# Fitting a helical minibinder to a MarR-type domain

How does a small protein grip a surface that mixes charge with grease? This site, on an HTH MarR-type domain-containing protein from Peptostreptococcaceae, scatters lysines and acidic residues among leucines, isoleucines and a tyrosine. A binder must cover nonpolar surface while leaving each polar group with either a partner or access to water.

Target sequence: MHKKNDIVRLIKILNISIEKRVNNDFKKMNLTMQQIKILLYLKEREKDTTEITTQKDIQNLLGVTHPTTISIIKSLEQKKFITSRHSEIDRRLKTLHLTENAYEMTQSILKGKINFDNDLLRGIEKNELNACIKCLNKMYENINKS

Starting binder, 73 residues: DDYYEESQRYLLALLALDMARNRLRRAYMKYKEQGEPKEKVREVFEKGLEKLNKIDEEVTEEFEKFAERFLND

Predicted complex (target, then binder):
Amino acid sequence: MHKKNDIVRLIKILNISIEKRVNNDFKKMNLTMQQIKILLYLKEREKDTTEITTQKDIQNLLGVTHPTTISIIKSLEQKKFITSRHSEIDRRLKTLHLTENAYEMTQSILKGKINFDNDLLRGIEKNELNACIKCLNKMYENINKS
Amino acid sequence: DDYYEESQRYLLALLALDMARNRLRRAYMKYKEQGEPKEKVREVFEKGLEKLNKIDEEVTEEFEKFAERFLND
């Protein structure tokens, strides 16, 4: 009973638990994982003031259909996390922009990640964690062979 | 030599930079509530954001260098 585990099963079980916890945290924020991906993507692109983000960029980011992309964007607009503008160059082109509410939300997301990492790793010795990280990286390399 | 400590230092630095960017934006928006800002004020705000973004890039590059060396040993 104690060690009914191959390492692959342990990794899968841990991943499921992590995803469940993260989804619950996002649900408390009234956000889906796809919405969070959009917000973080926009936050990163806004670091370069010359970059604009379009609905097509979001469609490519999410890998979903155009109607689904529009639906997710509309939801974020209704929650007042993003706004859309028509491009002055091409009026069919909608550019997407973060609101003030979104800046505070993305900050909370990063803070939440820091807290989650602390909770997850609590009680693990430094040497054990470093060895674990190297093992996980080697397993990744072995399966991807790059 | 502690990957987790370095990773946490990196994330805390990103958080601090994000807090600084948000405070700068809020201050600028409060200034704009009193009327359209003069170009010099807007220029100072934009340069401040650019400086914070440069620090963000430098911190990220330093962590990526550390991580690459750590994982390749």
């Amino acid at each position: 009973m104690h060690k009914k585990n191959d390492i692959v099963r342990l990794i899968k079980i841990l991943n499921i638990s992590i995803e469940k916890r993260v989804n619950n945290d996002f649900k408390k924020m009234n956000l889906t994982m796809q919405q969070i991906k959009i917000l973080l993507y926009l936050k990163e692109r806004e670091k370069d003031t010359t970059e604009i983000t379009t609905q097509k960029d979001i469609q490519n980011l999410l890998g979903v259909t155009h109607p689904t992309t529009i639906s997710i964007i509309k939801s974020l607009e209704q929650k007042k996390f993003i706004t859309s503008r028509h491009s002055e160059i091409d009026r069919r082109l909608k550019t997407l922009h973060l609101t003030e509410n979104a800046y505070e939300m993305t900050q909370s997301i990063l803070k939440g990640k820091i807290n989650f990492d602390n909770d997850l790793l609590r009680g693990i010795e430094k040497n054990e964690l470093n060895a674990c990280i190297k093992c996980l990286n080697k397993m990744y390399e072995n399966i991807n062979k790059s | 030599d502690d990957y987790y400590e370095e990773s946490q230092r990196y994330l805390l630095a990103l958080l601090a930079l994000d807090m600084a960017r948000n405070r700068l934006r809020r201050a600028y928006m409060k200034y704009k509530e009193q009327g359209e800002p003069k170009e010099k004020v807007r220029e100072v705000f934009e340069k401040g954001l650019e400086k914070l973004n440069k620090i963000d890039e430098e911190v990220t590059e330093e962590f990526e260098k550390f991580a690459e060396r750590f994982l390749n040993d």

All structures and outcomes here are computed, and none has been confirmed by experiment. Each mutant is compared with the parent, the best design up to that point. Mutations are always in the binder.

## L to T at position 15

With L to T at position 15, predicted affinity falls. The binder's L15, on the first helix, lies against target Q107, L110 and K111. Threonine is shorter and more polar, so it probably covers this patch poorly, but the model cannot place the mutant reliably enough to show that.

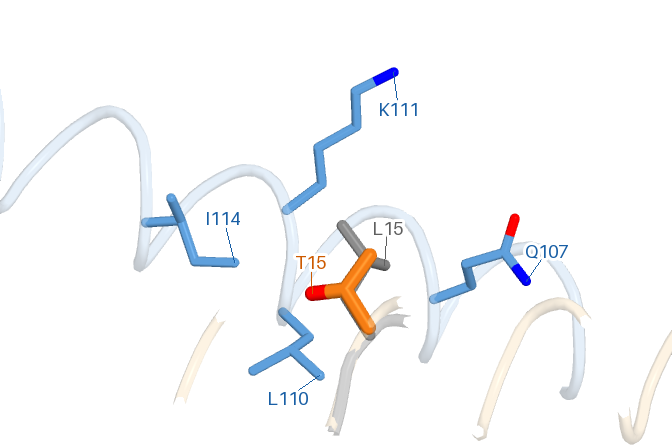
L to T at position 15, overlaid on the parent's pose near target Q107, L110, K111 and I114, with the old side chain gray, the new one orange and target residues blue. These views use one predicted model apiece and draw its polar contacts as dashes; the text goes by what most predictions agree on, which may be fewer bonds.

## L to K at position 12, M to E at position 19

Combining L to K at position 12 with M to E at position 19 makes the modelled interaction much stronger. Lysine's hydrocarbon stem keeps the contact with target I114, and the new glutamate rests against target Q107, which methionine only grazed. The binder's D2 loses its salt bridge to target K126. These modest shifts do not explain so large a gain, and neither mutation can be credited alone. This mutant becomes the parent.

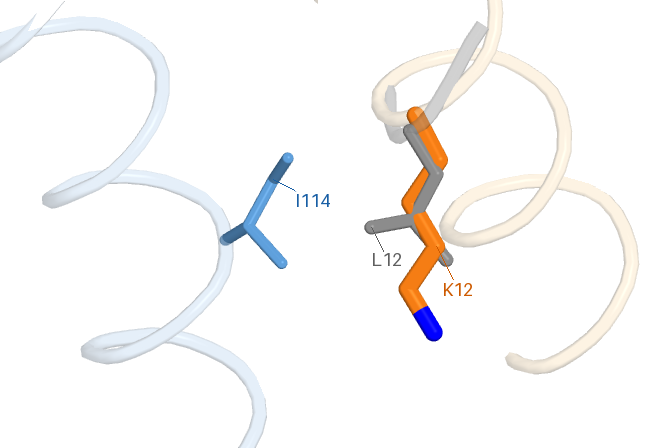
L to K at position 12, beside target I114.

## Q to E at position 8, D to N at position 56

Q to E at position 8, together with D to N at position 56, is expected to hurt badly. No trustworthy pose emerges. In the parent, binder Q8 sits near target I114, D117 and N118, and binder D56 pairs with target K47. Placing an acid near D117 and neutralizing K47's partner are both plausible costs.

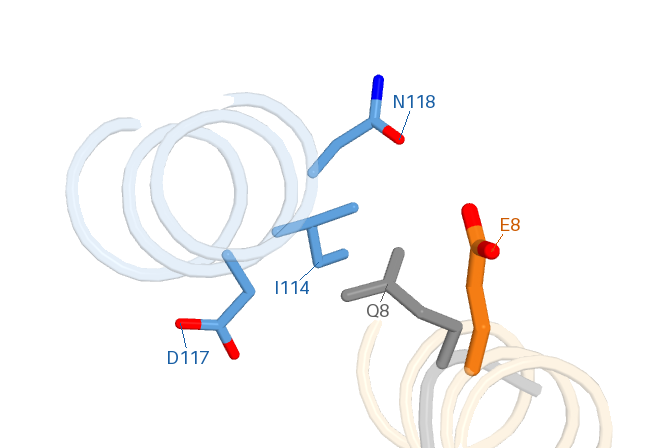
Q to E at position 8, overlaid on the parent's pose near target I114, D117 and N118.

## R to Y at position 25, D to T at position 56

The modelled interface deteriorates with R to Y at position 25 and D to T at position 56. Tyrosine lies against target E46 and Y103 but cannot replace arginine's salt bridge to target E100. Threonine, on the second helix, loses the bridge to target K47. New contacts from binder N22 and N53 apparently fail to compensate.

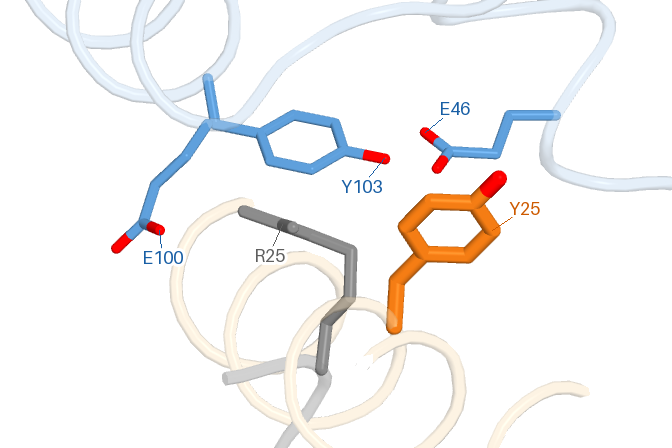
R to Y at position 25, with target E46, E100 and Y103.

## D to E at positions 1 and 56

Changing D to E at both position 1 and position 56 makes predicted affinity rise. The binder's first residue keeps its backbone hydrogen bond to target N130. Binder E56 keeps the salt bridge to target K47, though it also approaches the like charge of target E44. Extra reach may suit that bridge, but the contacts show no clear cause. Both mutations are carried forward.

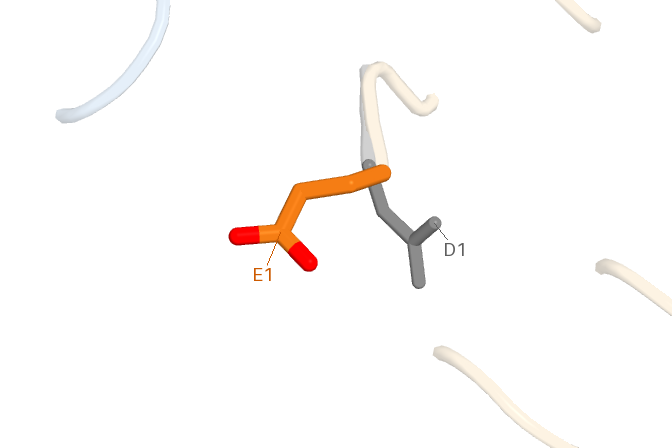
D to E at position 1, with no target residue near enough to draw.

## Q to R at position 8, L to V at position 49

After Q to R at position 8 and L to V at position 49, the binder is less likely to bind, by the model. Valine settles against target T49, while arginine only brushes target N118. Along the first helix, binder Y4, K12 and L15 lose packing against target D117, I114 and Q107, respectively. The long arginine may be disturbing how this helix sits.

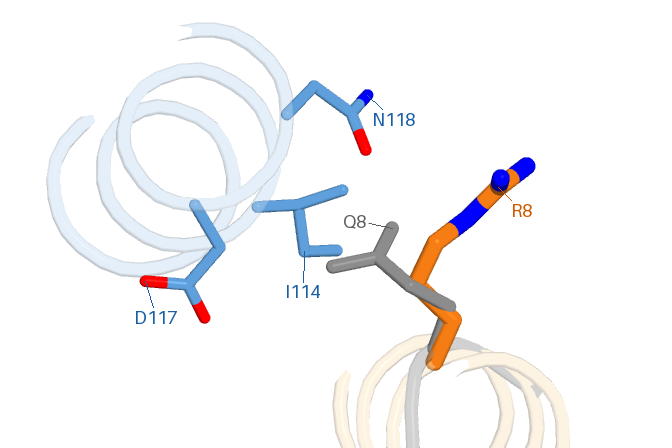
Q to R at position 8, near target I114, D117 and N118.

## E to D at position 46

E to D at position 46 leaves predicted affinity essentially unchanged. The shorter acid forms a hydrogen bond to target T49, which glutamate hardly reached. An added hydrogen bond need not pay, since it often just replaces one to water. The parent stays.

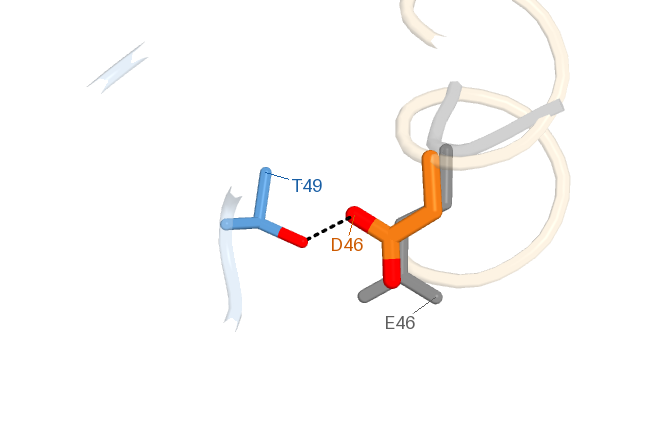
E to D at position 46, beside target T49.

## Y to F at position 4

With Y to F at position 4, the modelled interface improves. The ring still packs against target D117, N118, L121 and L129, but losing the hydroxyl ends its hydrogen bonding to N118. Binder Q8 now bonds to N118 and to the backbone of target I114, and binder E19 again rests on target Q107. A plain ring probably suits the leucines while freeing N118 for another partner. This mutant is the new parent.

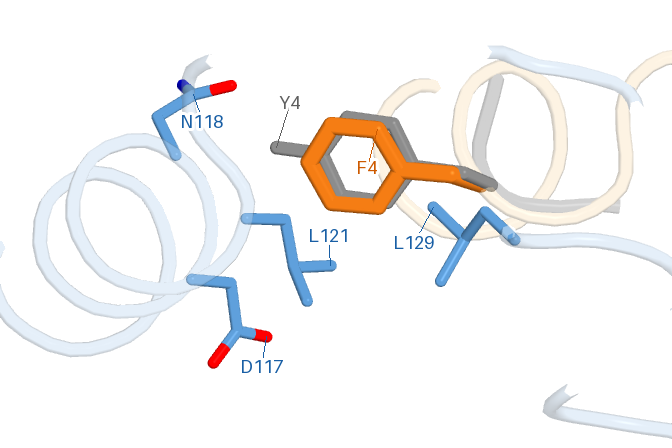
Y to F at position 4, among target D117, N118, L121 and L129.

## D to G at position 2, N to L at position 22, R to Y at position 42

Together, D to G at position 2, N to L at position 22 and R to Y at position 42 are expected to help. Glycine gives up most contact with target K126. Leucine extends the packing from target Y103 to E100, and tyrosine hydrogen-bonds to target T49, where arginine had no lasting contact. Binder R26 also gains a salt bridge to target E104. Better cover of the Y103 region is a plausible contributor, though the effects cannot be separated. All three mutations are kept.

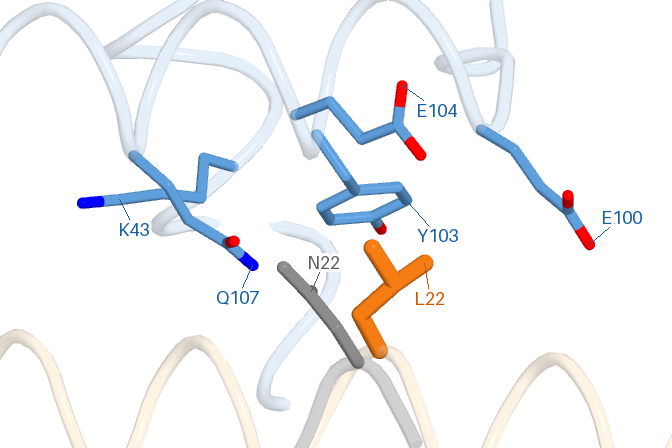
N to L at position 22, with target K43, E100, Y103, E104 and Q107.

## L to F at position 22, E to S at position 46

The modelled interaction gets weaker with L to F at position 22 and E to S at position 46. Phenylalanine reaches target E104 as well as E100 and Y103, but the neighboring binder R25 loses its hold on Y103, perhaps through crowding. Serine fails to keep the hydrogen bond that binder E46 makes to target T49 in this parent.

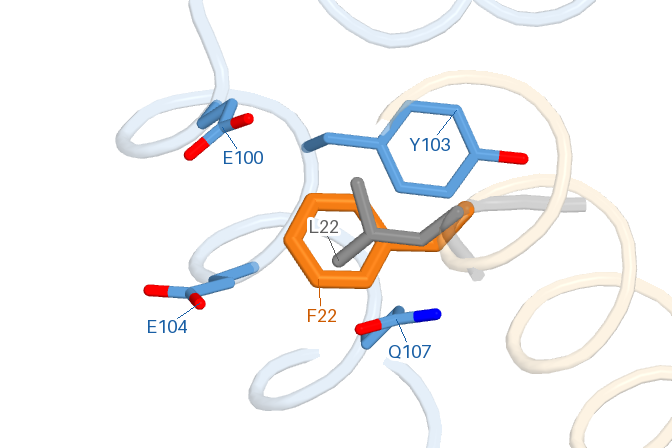
L to F at position 22, with target E100, Y103, E104 and Q107.

## E to D at position 46, E to Y at position 56

Predicted affinity falls when E to D at position 46 accompanies E to Y at position 56. This time aspartate loses the hydrogen bond to target T49. Tyrosine lies against target K47 but cannot form a salt bridge with it. Since the aspartate mutation was neutral in an earlier parent, suspicion leans toward position 56, although the background has changed.

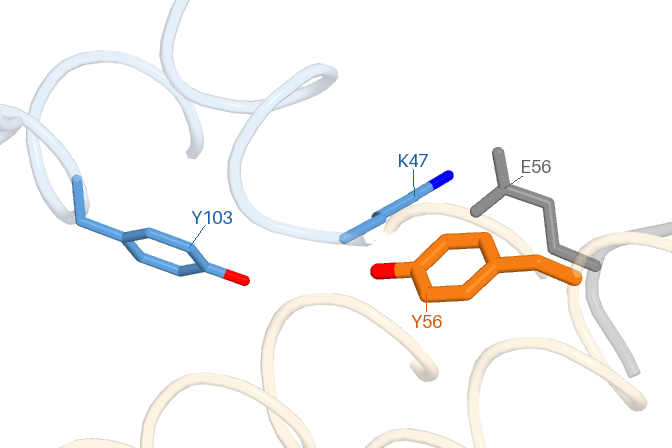
E to Y at position 56, near target K47 and Y103.

## E to D at position 1, E to W at position 5

E to D at position 1 with E to W at position 5 makes no real difference to the modelled interface. Either acid at position 1 forms a salt bridge with target K126. Binder E5 hardly meets that lysine, and tryptophan finds no stable contact, so its bulk seems to go unused. Neither mutation is kept.

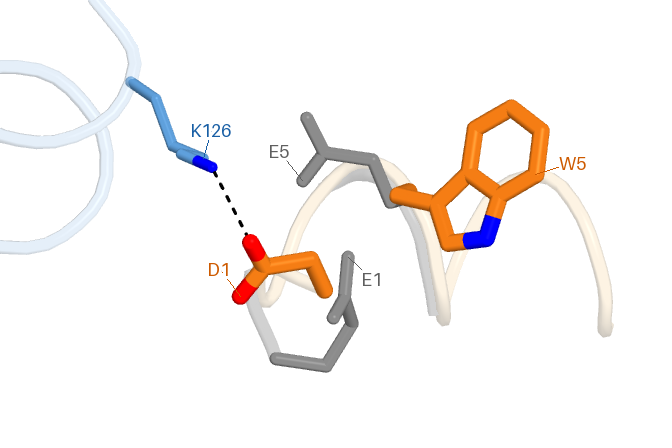
E to D at position 1 and E to W at position 5, near target K126.

## L to A at position 14

L to A at position 14 is expected neither to help nor to hurt. Both side chains only skim target L110, so there is presumably little interface to lose by trimming this leucine. The parent is retained.

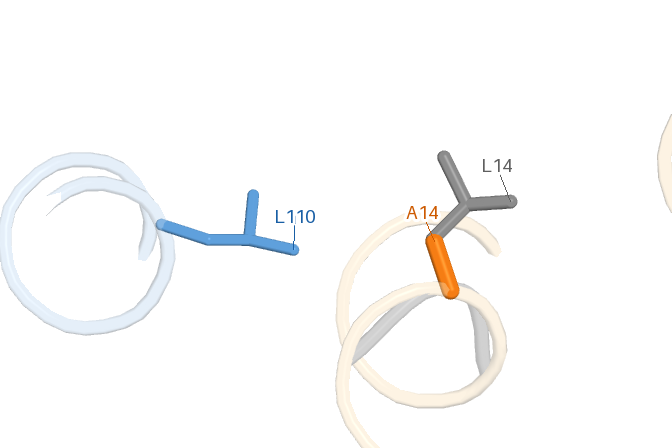
L to A at position 14, near target L110.

## E to K at position 1

For E to K at position 1, the modelled interaction gets weaker. The salt bridge to target K126 disappears, and the new lysine finds no lasting partner. Reversing the charge probably turns attraction into repulsion, suggesting that even a terminal loop residue can matter.

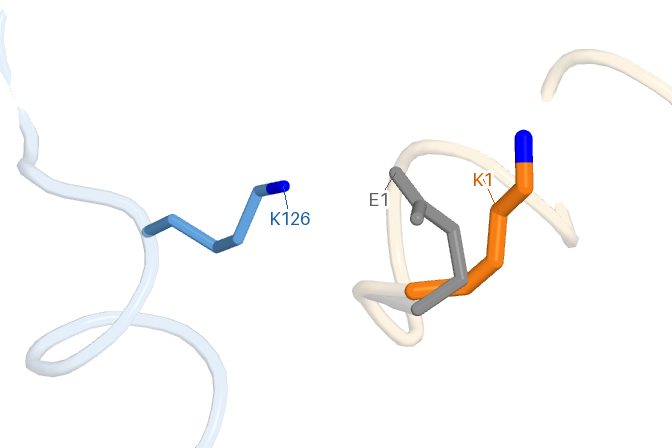
E to K at position 1, near target K126.

## G to L at position 2, R to K at position 26

Predicted affinity holds about level with G to L at position 2 and R to K at position 26. Leucine adds packing on target K126, and binder E5 gains a salt bridge there, without net benefit. Lysine preserves arginine's bridges to target E100 and E104, so either base appears to serve. The parent is unchanged.

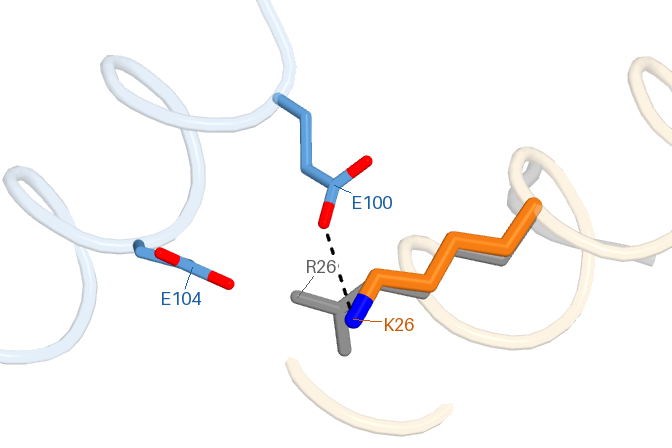
R to K at position 26, with target E100 and E104.

## R to Y at position 21, L to N at position 22

R to Y at position 21 plus L to N at position 22 gives a mutant that is less likely to bind, by the model. Tyrosine keeps the packing on target K47 and removes a like-charge pairing. Asparagine hydrogen-bonds to target K43 and the Y103 backbone but gives up packing on target E100, while binder D18 loses some contact with target K43 and Q107. The polar gains may not repay the lost cover.

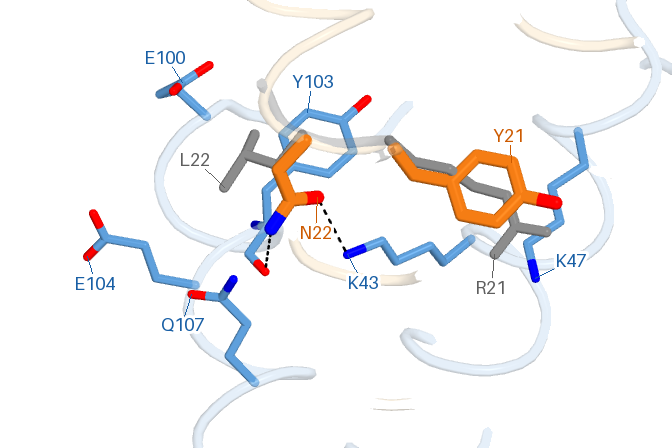
R to Y at position 21 and L to N at position 22, with target K43, K47, E100, Y103, E104 and Q107.

## D to S at position 18, R to K at position 21

With D to S at position 18 and R to K at position 21, the modelled interface deteriorates. Serine hydrogen-bonds to target K43 and Q107, but the salt bridge to K43 is gone. Lysine scarcely reaches target K47, and binder L22 slips off target Y103. Lost charge pairing and looser packing could both contribute.

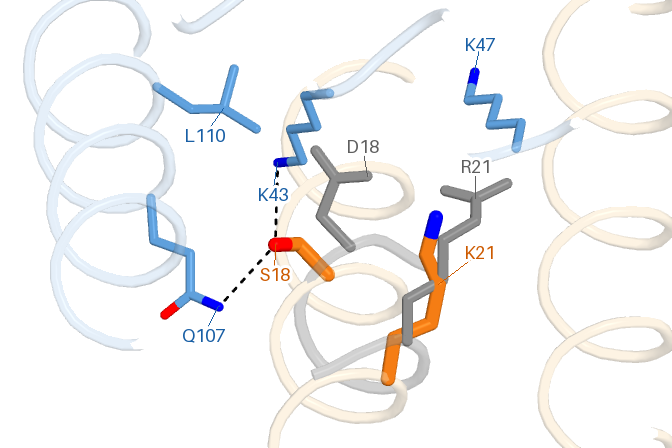
D to S at position 18 and R to K at position 21, with target K43, K47, Q107 and L110.

## Q to Y at position 8, E to L at position 19

Predicted affinity falls sharply with Q to Y at position 8 and E to L at position 19. The model finds no dependable pose. In the parent, binder Q8 bonds to target N118 and the I114 backbone, where a bulky ring may not fit. Binder E19 only grazes target Q107, yet it arrived with a large predicted gain, so its loss may matter too.

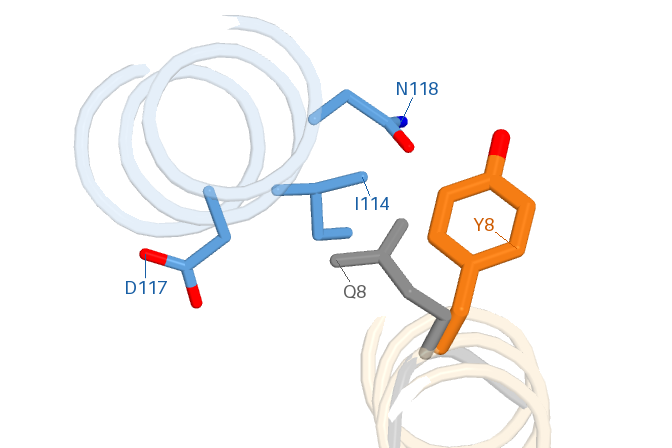
Q to Y at position 8, overlaid on the parent's pose near target I114, D117 and N118.

## F to E at position 4, R to Y at position 26, N to M at position 53

The modelled interaction gets far weaker with F to E at position 4, R to Y at position 26 and N to M at position 53. The pose is uncertain, so explanations rest on the parent. Glutamate would put a charge against target L121 and L129, beside the acidic D117. Tyrosine would forfeit the salt bridges to target E100 and E104, and methionine the hydrogen bond to the target K47 backbone. Any of these could contribute.

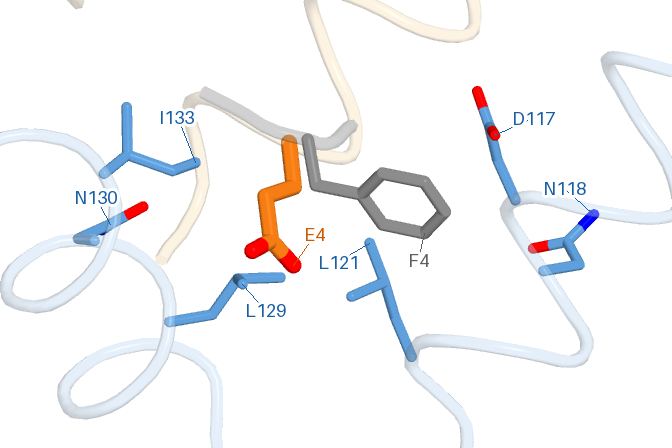
F to E at position 4, overlaid on the parent's pose near target D117, N118, L121, L129, N130 and I133.

## The best design

The best design is the parent established by the mutations at positions 2, 22 and 42. It carries E1, G2, F4, K12, E19, L22, Y42 and E56. Its predicted affinity is far above that of the start, and its interface is modelled with confidence.

Final sequence: EGYFEESQRYLKALLALDEARLRLRRAYMKYKEQGEPKEKVYEVFEKGLEKLNKIEEEVTEEFEKFAERFLND

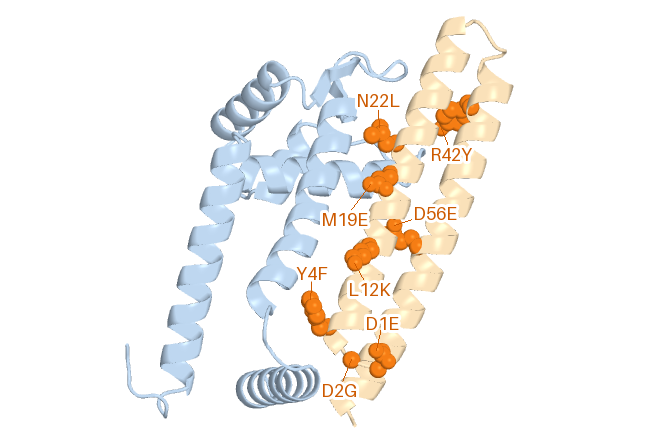
The final complex, with the target pale blue, the binder pale orange and side chains that differ from the start as orange spheres.

## What this target wants

The predictions favor a nonpolar strip along the binder's first helix: phenylalanine at position 4 against target L121 and L129, leucine at 15 against target L110, and leucine at 22 over target Y103. Binder Y3, L11, F70 and L71 add packing but were never varied. Glutamine suits position 8, beside target N118, and K12 and E19 are favored as a pair.

Around this strip, the predictions favor matched charges: acids at binder positions 1, 18 and 56 for target K126, K43 and K47, a base at 26 for target E100 and E104, and arginine at 25 against target Y103. Binder Y42 and E46 offer hydrogen bonds to target T49, while positions 2, 5 and 14 appear tolerant.

The model argues against lysine at position 1 and threonine at 15. Less certainly, since these mutations came in combinations, it disfavors charge at 4, charge or bulk at 8, phenylalanine or asparagine at 22, and neutral replacements for the paired charges.